# Tuning a nanobody against a peptidase inhibitor I36 protein

The target, a peptidase inhibitor family I36 protein from Pseudonocardiaceae: MRKNVMRALTAAGTAIAAIGLSMTPADAATGWDRCPNTYFCLFSGANGQGTIAYFHVGSPNLAGQGIDNAATSFWNRTVDNAFSLCDGYNGLEPHLTSVFFGAKGNLDPSVDNRASSVVQGPFNCHY

The starting binder, a 125-residue nanobody: QVQLVESGGGSVQAGGSLRLSCVASGDTGADFIMGWFRQAPGKEREGVAALGLRRGKPYYADSVKGRFTVSLDNAKNTVYLQMNSLKPEDTALYYCAAFGLVRTSSGQLYQKEYWGQGTQVTVSA

The predicted pose of the binder on its target:
Amino acid sequence: MRKNVMRALTAAGTAIAAIGLSMTPADAATGWDRCPNTYFCLFSGANGQGTIAYFHVGSPNLAGQGIDNAATSFWNRTVDNAFSLCDGYNGLEPHLTSVFFGAKGNLDPSVDNRASSVVQGPFNCHY
Amino acid sequence: QVQLVESGGGSVQAGGSLRLSCVASGDTGADFIMGWFRQAPGKEREGVAALGLRRGKPYYADSVKGRFTVSLDNAKNTVYLQMNSLKPEDTALYYCAAFGLVRTSSGQLYQKEYWGQGTQVTVSA
């Protein structure tokens, strides 16, 4: 056990399969370029670092992408869309902020680590 | 660094019209988005309309489409909200807001939001 910690544990335990092979972990360290063109991307770290999630239309529950209450930076690579970051699940209010096409940067500290859903449209969180 | 001042609010009967103005001063940058939000008593603030200072199609909330028009006068750094066919449900405090990216000295970009103090719109039945 004390042997080679990095060998199997991380790699296979839970099929974090990505484990040895997924290569994704290495890319996760590099930041912004992981955001596919034409997508809206959220990142759990500043400056495109950490876990990435990306969407064409949004997500009713960011836990499904592993980024609930964790979004810290964004890049909206869509041509002409905007997205609402909502504090509740399923687009539920309060509206945290809107991210318009082309915007790339960090969330203001007042809304950092709060989003639980993403809705297409700049004003579409519901109460 | 950006100051927003709204004007044009007031009282009007249902079916009437008002035009709100928002004058921006300071460093607004060419890629800022400006828009209008409103808050009625006892309700959460909601978005009404927005547009980019450079380019882009205007955005409207479903409840105001066809009745409200957002527009920009770049020469005056002023965003307008033309409100037609007003309903009592449009009664609210209307805020101008601006969203833009600001680069820090370390080169990082942060989205900043700037808000005006609001202008009251009251629509009587």

The site spans target strands carrying Phe74, Thr97, Phe100 and Asn106, and loops carrying Asp80, Asp108 and Phe123. The nanobody meets it with all three CDR loops and some framework. Numbering is sequential along each chain and follows no antibody scheme.

All structures and binding effects here are computational predictions, with no experimental measurements behind them. Each variant mutates the nanobody and is compared with the parent sequence, the best design up to that point.

## 1. Y110V

Q: In CDR3, Tyr110 rests against the target's Asn106. What does Y110V do?

A: Predicted affinity is higher. Val110 lies against target Asp108 instead, while the binder's Leu101 loosens its contact with target Phe74. A compact, branched side chain may fit here better than a ring. Y110V enters the parent sequence.

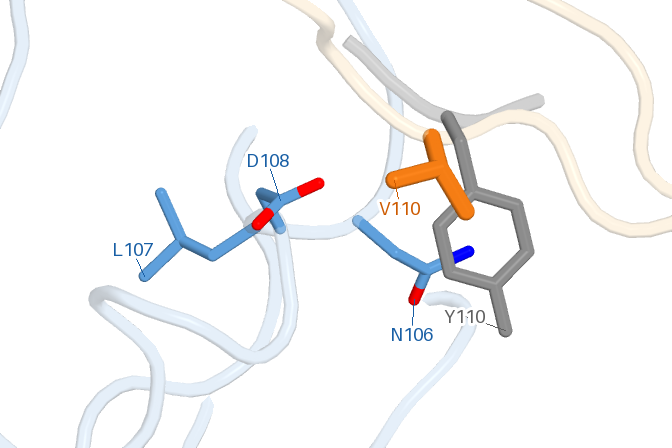
Y110V beside target Asn106, Leu107 and Asp108, with the old side chain gray, the new one orange and the target's residues blue. Only one of the repeated predictions is pictured each time, with dashes for its possible hydrogen bonds; the description keeps to bonds found in a majority of the models.

## 2. Y59K and L101S

Q: Tyr59 in CDR2 touches target Pro122, and Leu101 in CDR3 grazes target Phe74, Lys104 and Gly105. How do Y59K and L101S fare together?

A: The variant is less likely to bind, by the model. Lys59 touches target Phe123, salt-bridges to Asp80 and hydrogen-bonds to its backbone. Ser101 bonds to the target's Lys104 backbone. These polar links may not repay the lost hydrophobic surface, and the parent sequence stays.

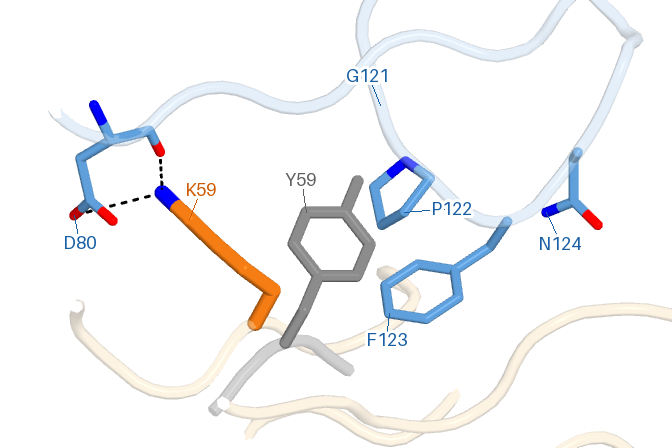
Y59K near target Asp80, Pro122 and Phe123.

## 3. A30N and L109Y

Q: Ala30 in CDR1 has no steady partner, while Leu109 in CDR3 hydrogen-bonds through its backbone to target Asn106. What follows from A30N with L109Y?

A: Predicted affinity is lower, so neither is kept. Asn30 also finds no partner, and Tyr109 retains the backbone bonds. The contacts do not explain the decline.

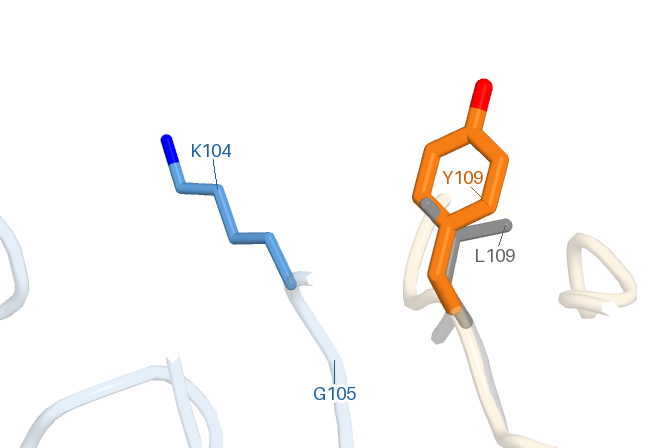
L109Y near target Lys104 and Gly105.

## 4. I33Q and L109Y

Q: Ile33 in CDR1 leans on target Phe100. What if I33Q accompanies L109Y, at the backbone link to target Asn106?

A: The model rates binding as less likely, and the parent sequence stands. Gln33 still meets Phe100, and Tyr109 still bonds to Asn106. A polar amide may suit the aromatic ring less well, but either mutation could be responsible.

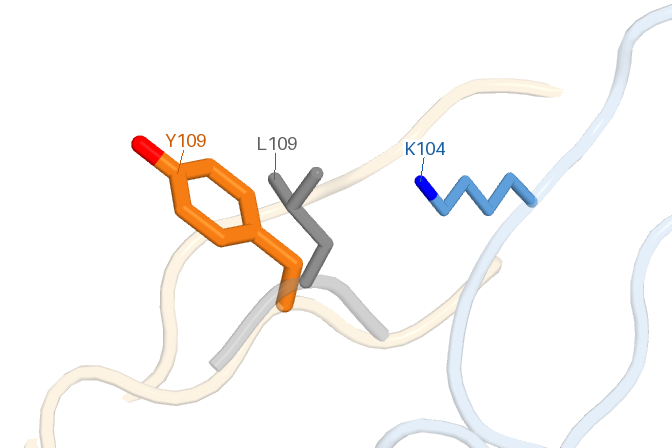
L109Y beside target Lys104.

## 5. A50R and V110I

Q: Ala50 in CDR2 sits against target Phe100, and Val110 against target Asp108. What comes of A50R plus V110I?

A: Binding becomes far less likely, by the model, and both are dropped. The complex is too uncertain to reveal new contacts. Long, charged arginine plausibly crowds a spot that alanine fits, though Ile110 may contribute.

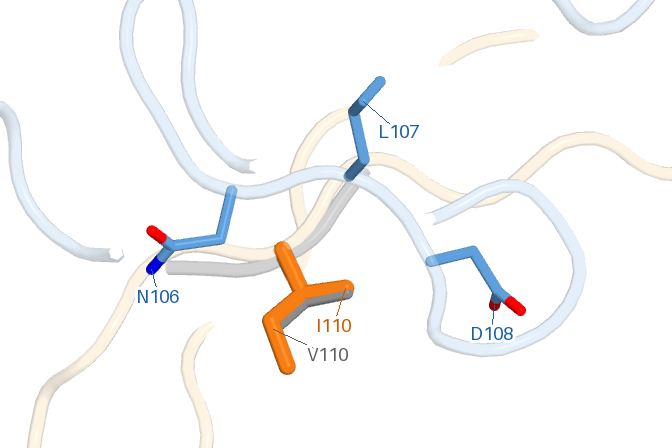
V110I with target Asn106, Leu107 and Asp108.

## 6. L109Y

Q: Leu109 holds target Asn106 through its main chain. What does L109Y do alone?

A: It lowers predicted affinity and is set aside. The backbone bonds persist, while the binder's framework Glu44 comes near the like-charged target Glu93. That repulsion is an uncertain explanation, but L109Y alone could account for the declines in variants 3 and 4.

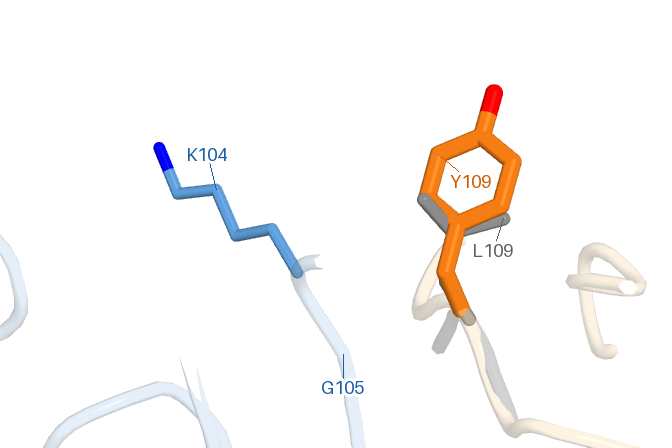
L109Y next to target Lys104 and Gly105.

## 7. I33L and V110T

Q: Ile33 contacts target Phe100, and Val110 contacts target Asp108. How does the model respond to I33L with V110T?

A: Predicted affinity is much lower, leaving the parent sequence in place. No reliable binding arrangement emerges. Both mutations roughly preserve size, so the altered branching at 33 or the added polarity at 110 may matter.

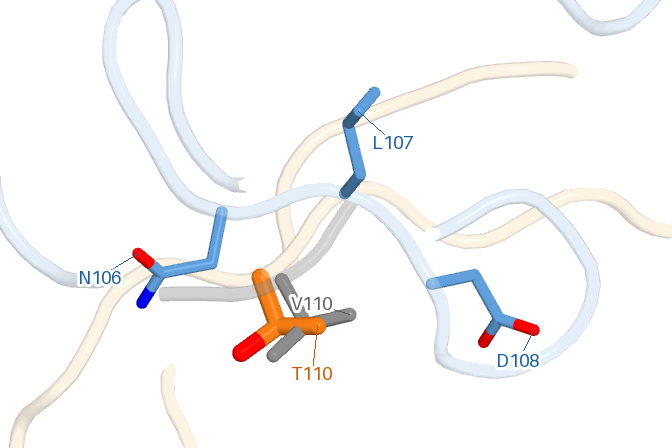
V110T near target Asn106, Leu107 and Asp108.

## 8. Q111L

Q: Gln111 in CDR3 touches target Phe74, hydrogen-bonds to Thr97 and the Ser98 backbone, and pairs backbones with Asn106. What is the effect of Q111L?

A: Predicted affinity is essentially unchanged. Leu111 keeps the Phe74 and Asn106 contacts but gives up the bonds to Thr97 and Ser98. The binder's Leu101 regains Phe74, and its Glu44 nears target Glu93. Hydrophobic contact may offset the lost bonds. The parent sequence retains glutamine.

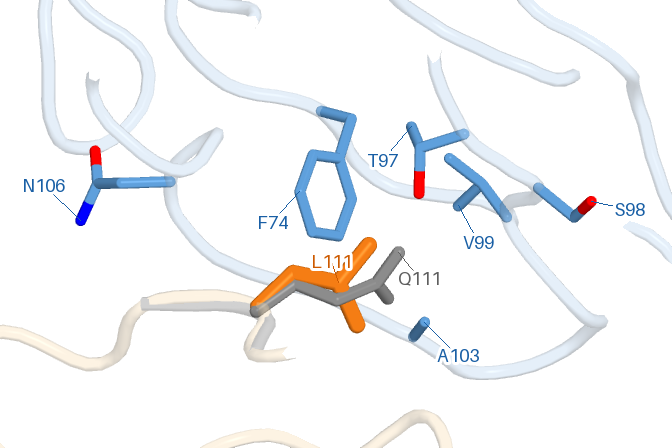
Q111L among target Phe74, Thr97, Ser98 and Asn106.

## 9. L109K and V110I

Q: Leu109 bonds to target Asn106, and neighboring Val110 meets target Asp108. What happens with L109K and V110I?

A: This variant is much less likely to bind, by the model, and is discarded. Its placement is unreliable, so the cause is unclear. Changing adjacent side chains might disturb the CDR3 stretch that pairs with the target strand.

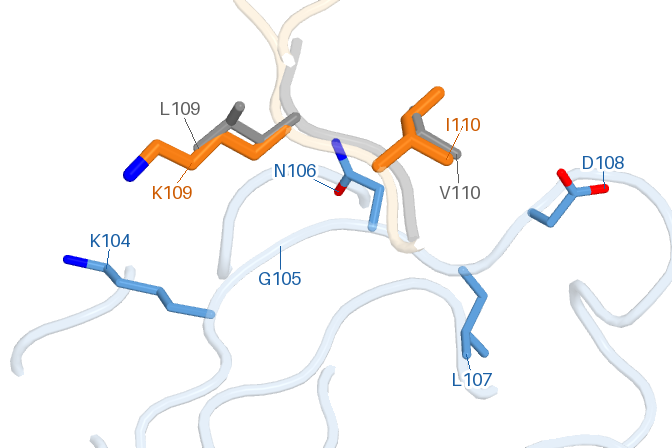
L109K and V110I along target Lys104 to Asp108.

## 10. G52A and F99Y

Q: Gly52 in CDR2 makes no lasting contact, and Phe99 in CDR3 lies against target Phe100. Where do G52A and F99Y lead?

A: They give higher predicted affinity, and both join the parent sequence. Ala52 reaches target Phe101, while Tyr99 stays against Phe100. The binder's Arg55 and Tyr59 gain hydrogen bonds to the backbones of target Val79 and Asp80, respectively, although its Glu44 approaches target Glu93. The added methyl may settle CDR2, but the mutations' effects cannot be separated.

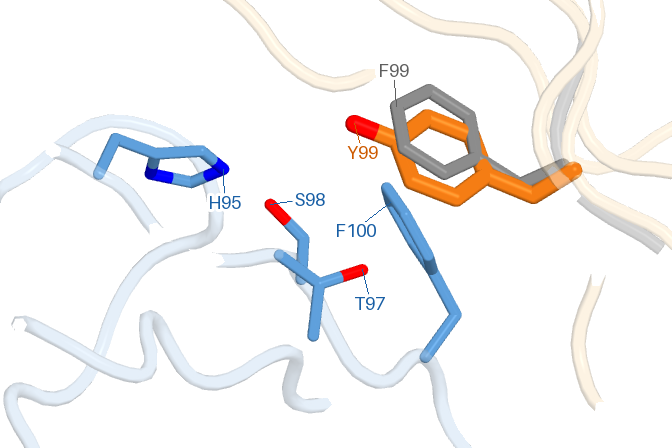
F99Y near target His95, Thr97, Ser98 and Phe100.

## 11. Y59Q and Y99G

Q: Tyr59 now bonds to the target's Asp80 backbone and touches Ala82, Phe100, Phe101 and Pro122. Tyr99 also meets target Phe100. What do Y59Q and Y99G bring?

A: Predicted affinity falls steeply, and neither is adopted. The model cannot place the nanobody with confidence. Losing both rings probably uncovers much of the hydrophobic patch, and glycine may also loosen CDR3.

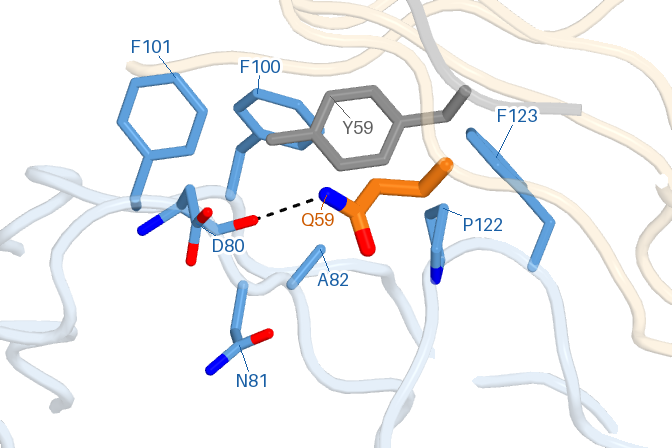
Y59Q amid target Asp80, Ala82, Phe100, Phe101 and Pro122.

## 12. I33W and K112N

Q: Ile33 adjoins target Phe100, while Lys112 in CDR3 salt-bridges to target Asp108. What results from I33W with K112N?

A: By the model, binding is far less likely, so the parent sequence holds. There is no trustworthy complex to inspect. Tryptophan may be too bulky, and neutral asparagine cannot form the salt bridge.

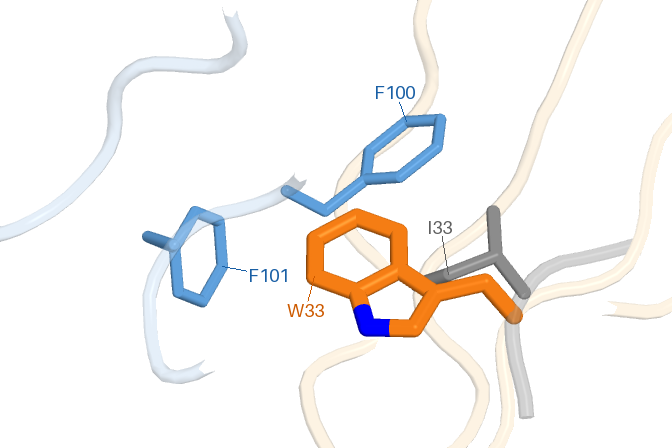
I33W facing target Phe100 and Phe101.

## 13. Y99F and L109Y

Q: Tyr99 touches target Phe100, and Leu109 bonds to target Asn106. How does restoring phenylalanine with Y99F combine with L109Y?

A: Predicted affinity drops sharply, and the pair is rejected. The binder's Phe99 only brushes target Thr97 and Ser98, Tyr109 keeps its backbone bonds, and Glu44 touches target Glu93. The drop exceeds that for L109Y alone, hinting that a polar group helps at 99, though the parent sequences differ.

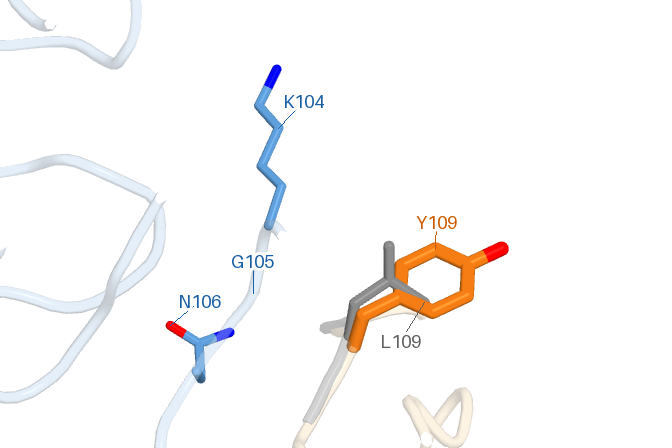
L109Y alongside target Lys104, Gly105 and Asn106.

## 14. I33L and V110I

Q: With Ile33 against target Phe100 and Val110 against target Asp108, what do I33L and V110I change?

A: The variant has far lower predicted affinity and goes no further. Both new residues keep those partners. The binder's Lys112 adds close contact with Asp108, while its Lys57 loses target Phe101. These modest shifts hardly explain the fall, though exact side-chain shape may matter.

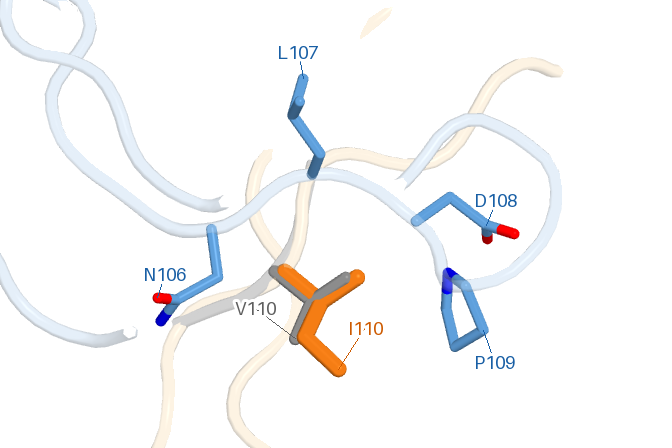
V110I by target Asn106, Asp108 and Pro109.

## 15. I33S and L109Y

Q: What happens when I33S, at the contact with target Phe100, joins L109Y, at the link to target Asn106?

A: The model finds binding much less likely, and the parent sequence remains. Both contacts survive, but others disappear: binder Arg55 with target Val79, binder Tyr59 with target Phe101, and binder Glu113 with target Thr97. Small serine may leave the interface poorly supported, adding to the cost of L109Y.

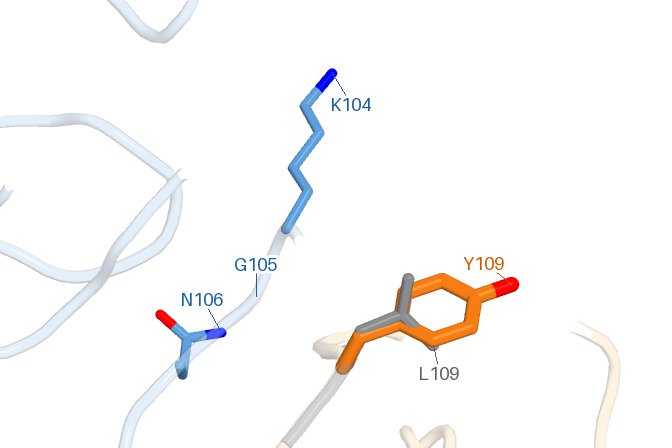
L109Y close to target Lys104, Gly105 and Asn106.

## 16. Y99Q and Q108E

Q: Tyr99 rests on target Phe100, while Gln108 in CDR3 skims target Ala46, Asn47 and Asn106. How do Y99Q and Q108E turn out?

A: The variant is more likely to bind, by the model, and both are kept. Gln99 trades the ring contact for hydrogen bonds to target Thr97 and the Ser98 backbone. Glu108 nestles against target Asn47 and hydrogen-bonds to it. Each seems well matched to its polar neighbors, though neither is tested alone.

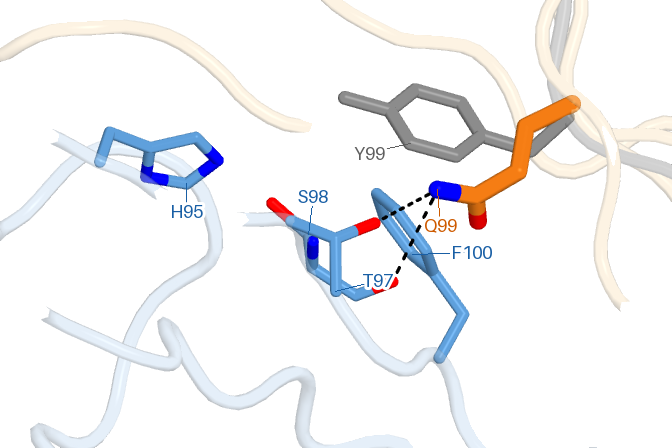
Y99Q beside target His95, Thr97, Ser98 and Phe100.

## What the target wants

Variant 16 is the best design overall: QVQLVESGGGSVQAGGSLRLSCVASGDTGADFIMGWFRQAPGKEREGVAALALRRGKPYYADSVKGRFTVSLDNAKNTVYLQMNSLKPEDTALYYCAAQGLVRTSSGELVQKEYWGQGTQVTVSA

It differs from the start by G52A, F99Q, Q108E and Y110V. Its predicted affinity is far higher, and its interface is modelled with confidence.

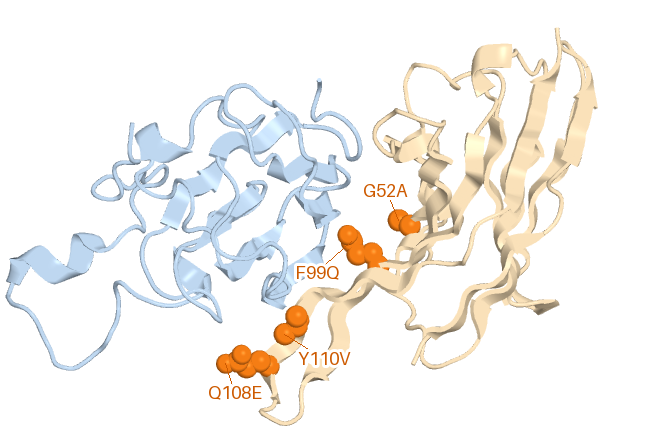
The final complex, with the target pale blue, the binder pale orange and the side chains that differ from the start as orange spheres.

The predictions favor covering target Phe100 and Phe101 with the binder's Ile33, small Ala50 and Ala52, and aromatic Tyr59. Beside them, binder Arg55 bonds to the target's Val79 backbone, and Lys57 salt-bridges to Asp80.

In CDR3, they favor backbone pairing of Leu109 and Gln111 with target Asn106, and compact Val110 and positive Lys112 at target Asp108. The hydrogen-bonding pair Gln99 and Glu108 suits target Thr97, Ser98 and Asn47. Position 111, against target Phe74, accepts glutamine or leucine.

The clearest thing to avoid is tyrosine at 109, which lowers predicted affinity by itself. Replacing Ile33, Ala50, Tyr59, Leu101, Val110 or Lys112 also looks risky, even where the substitution is conservative, although that evidence comes entirely from paired mutations.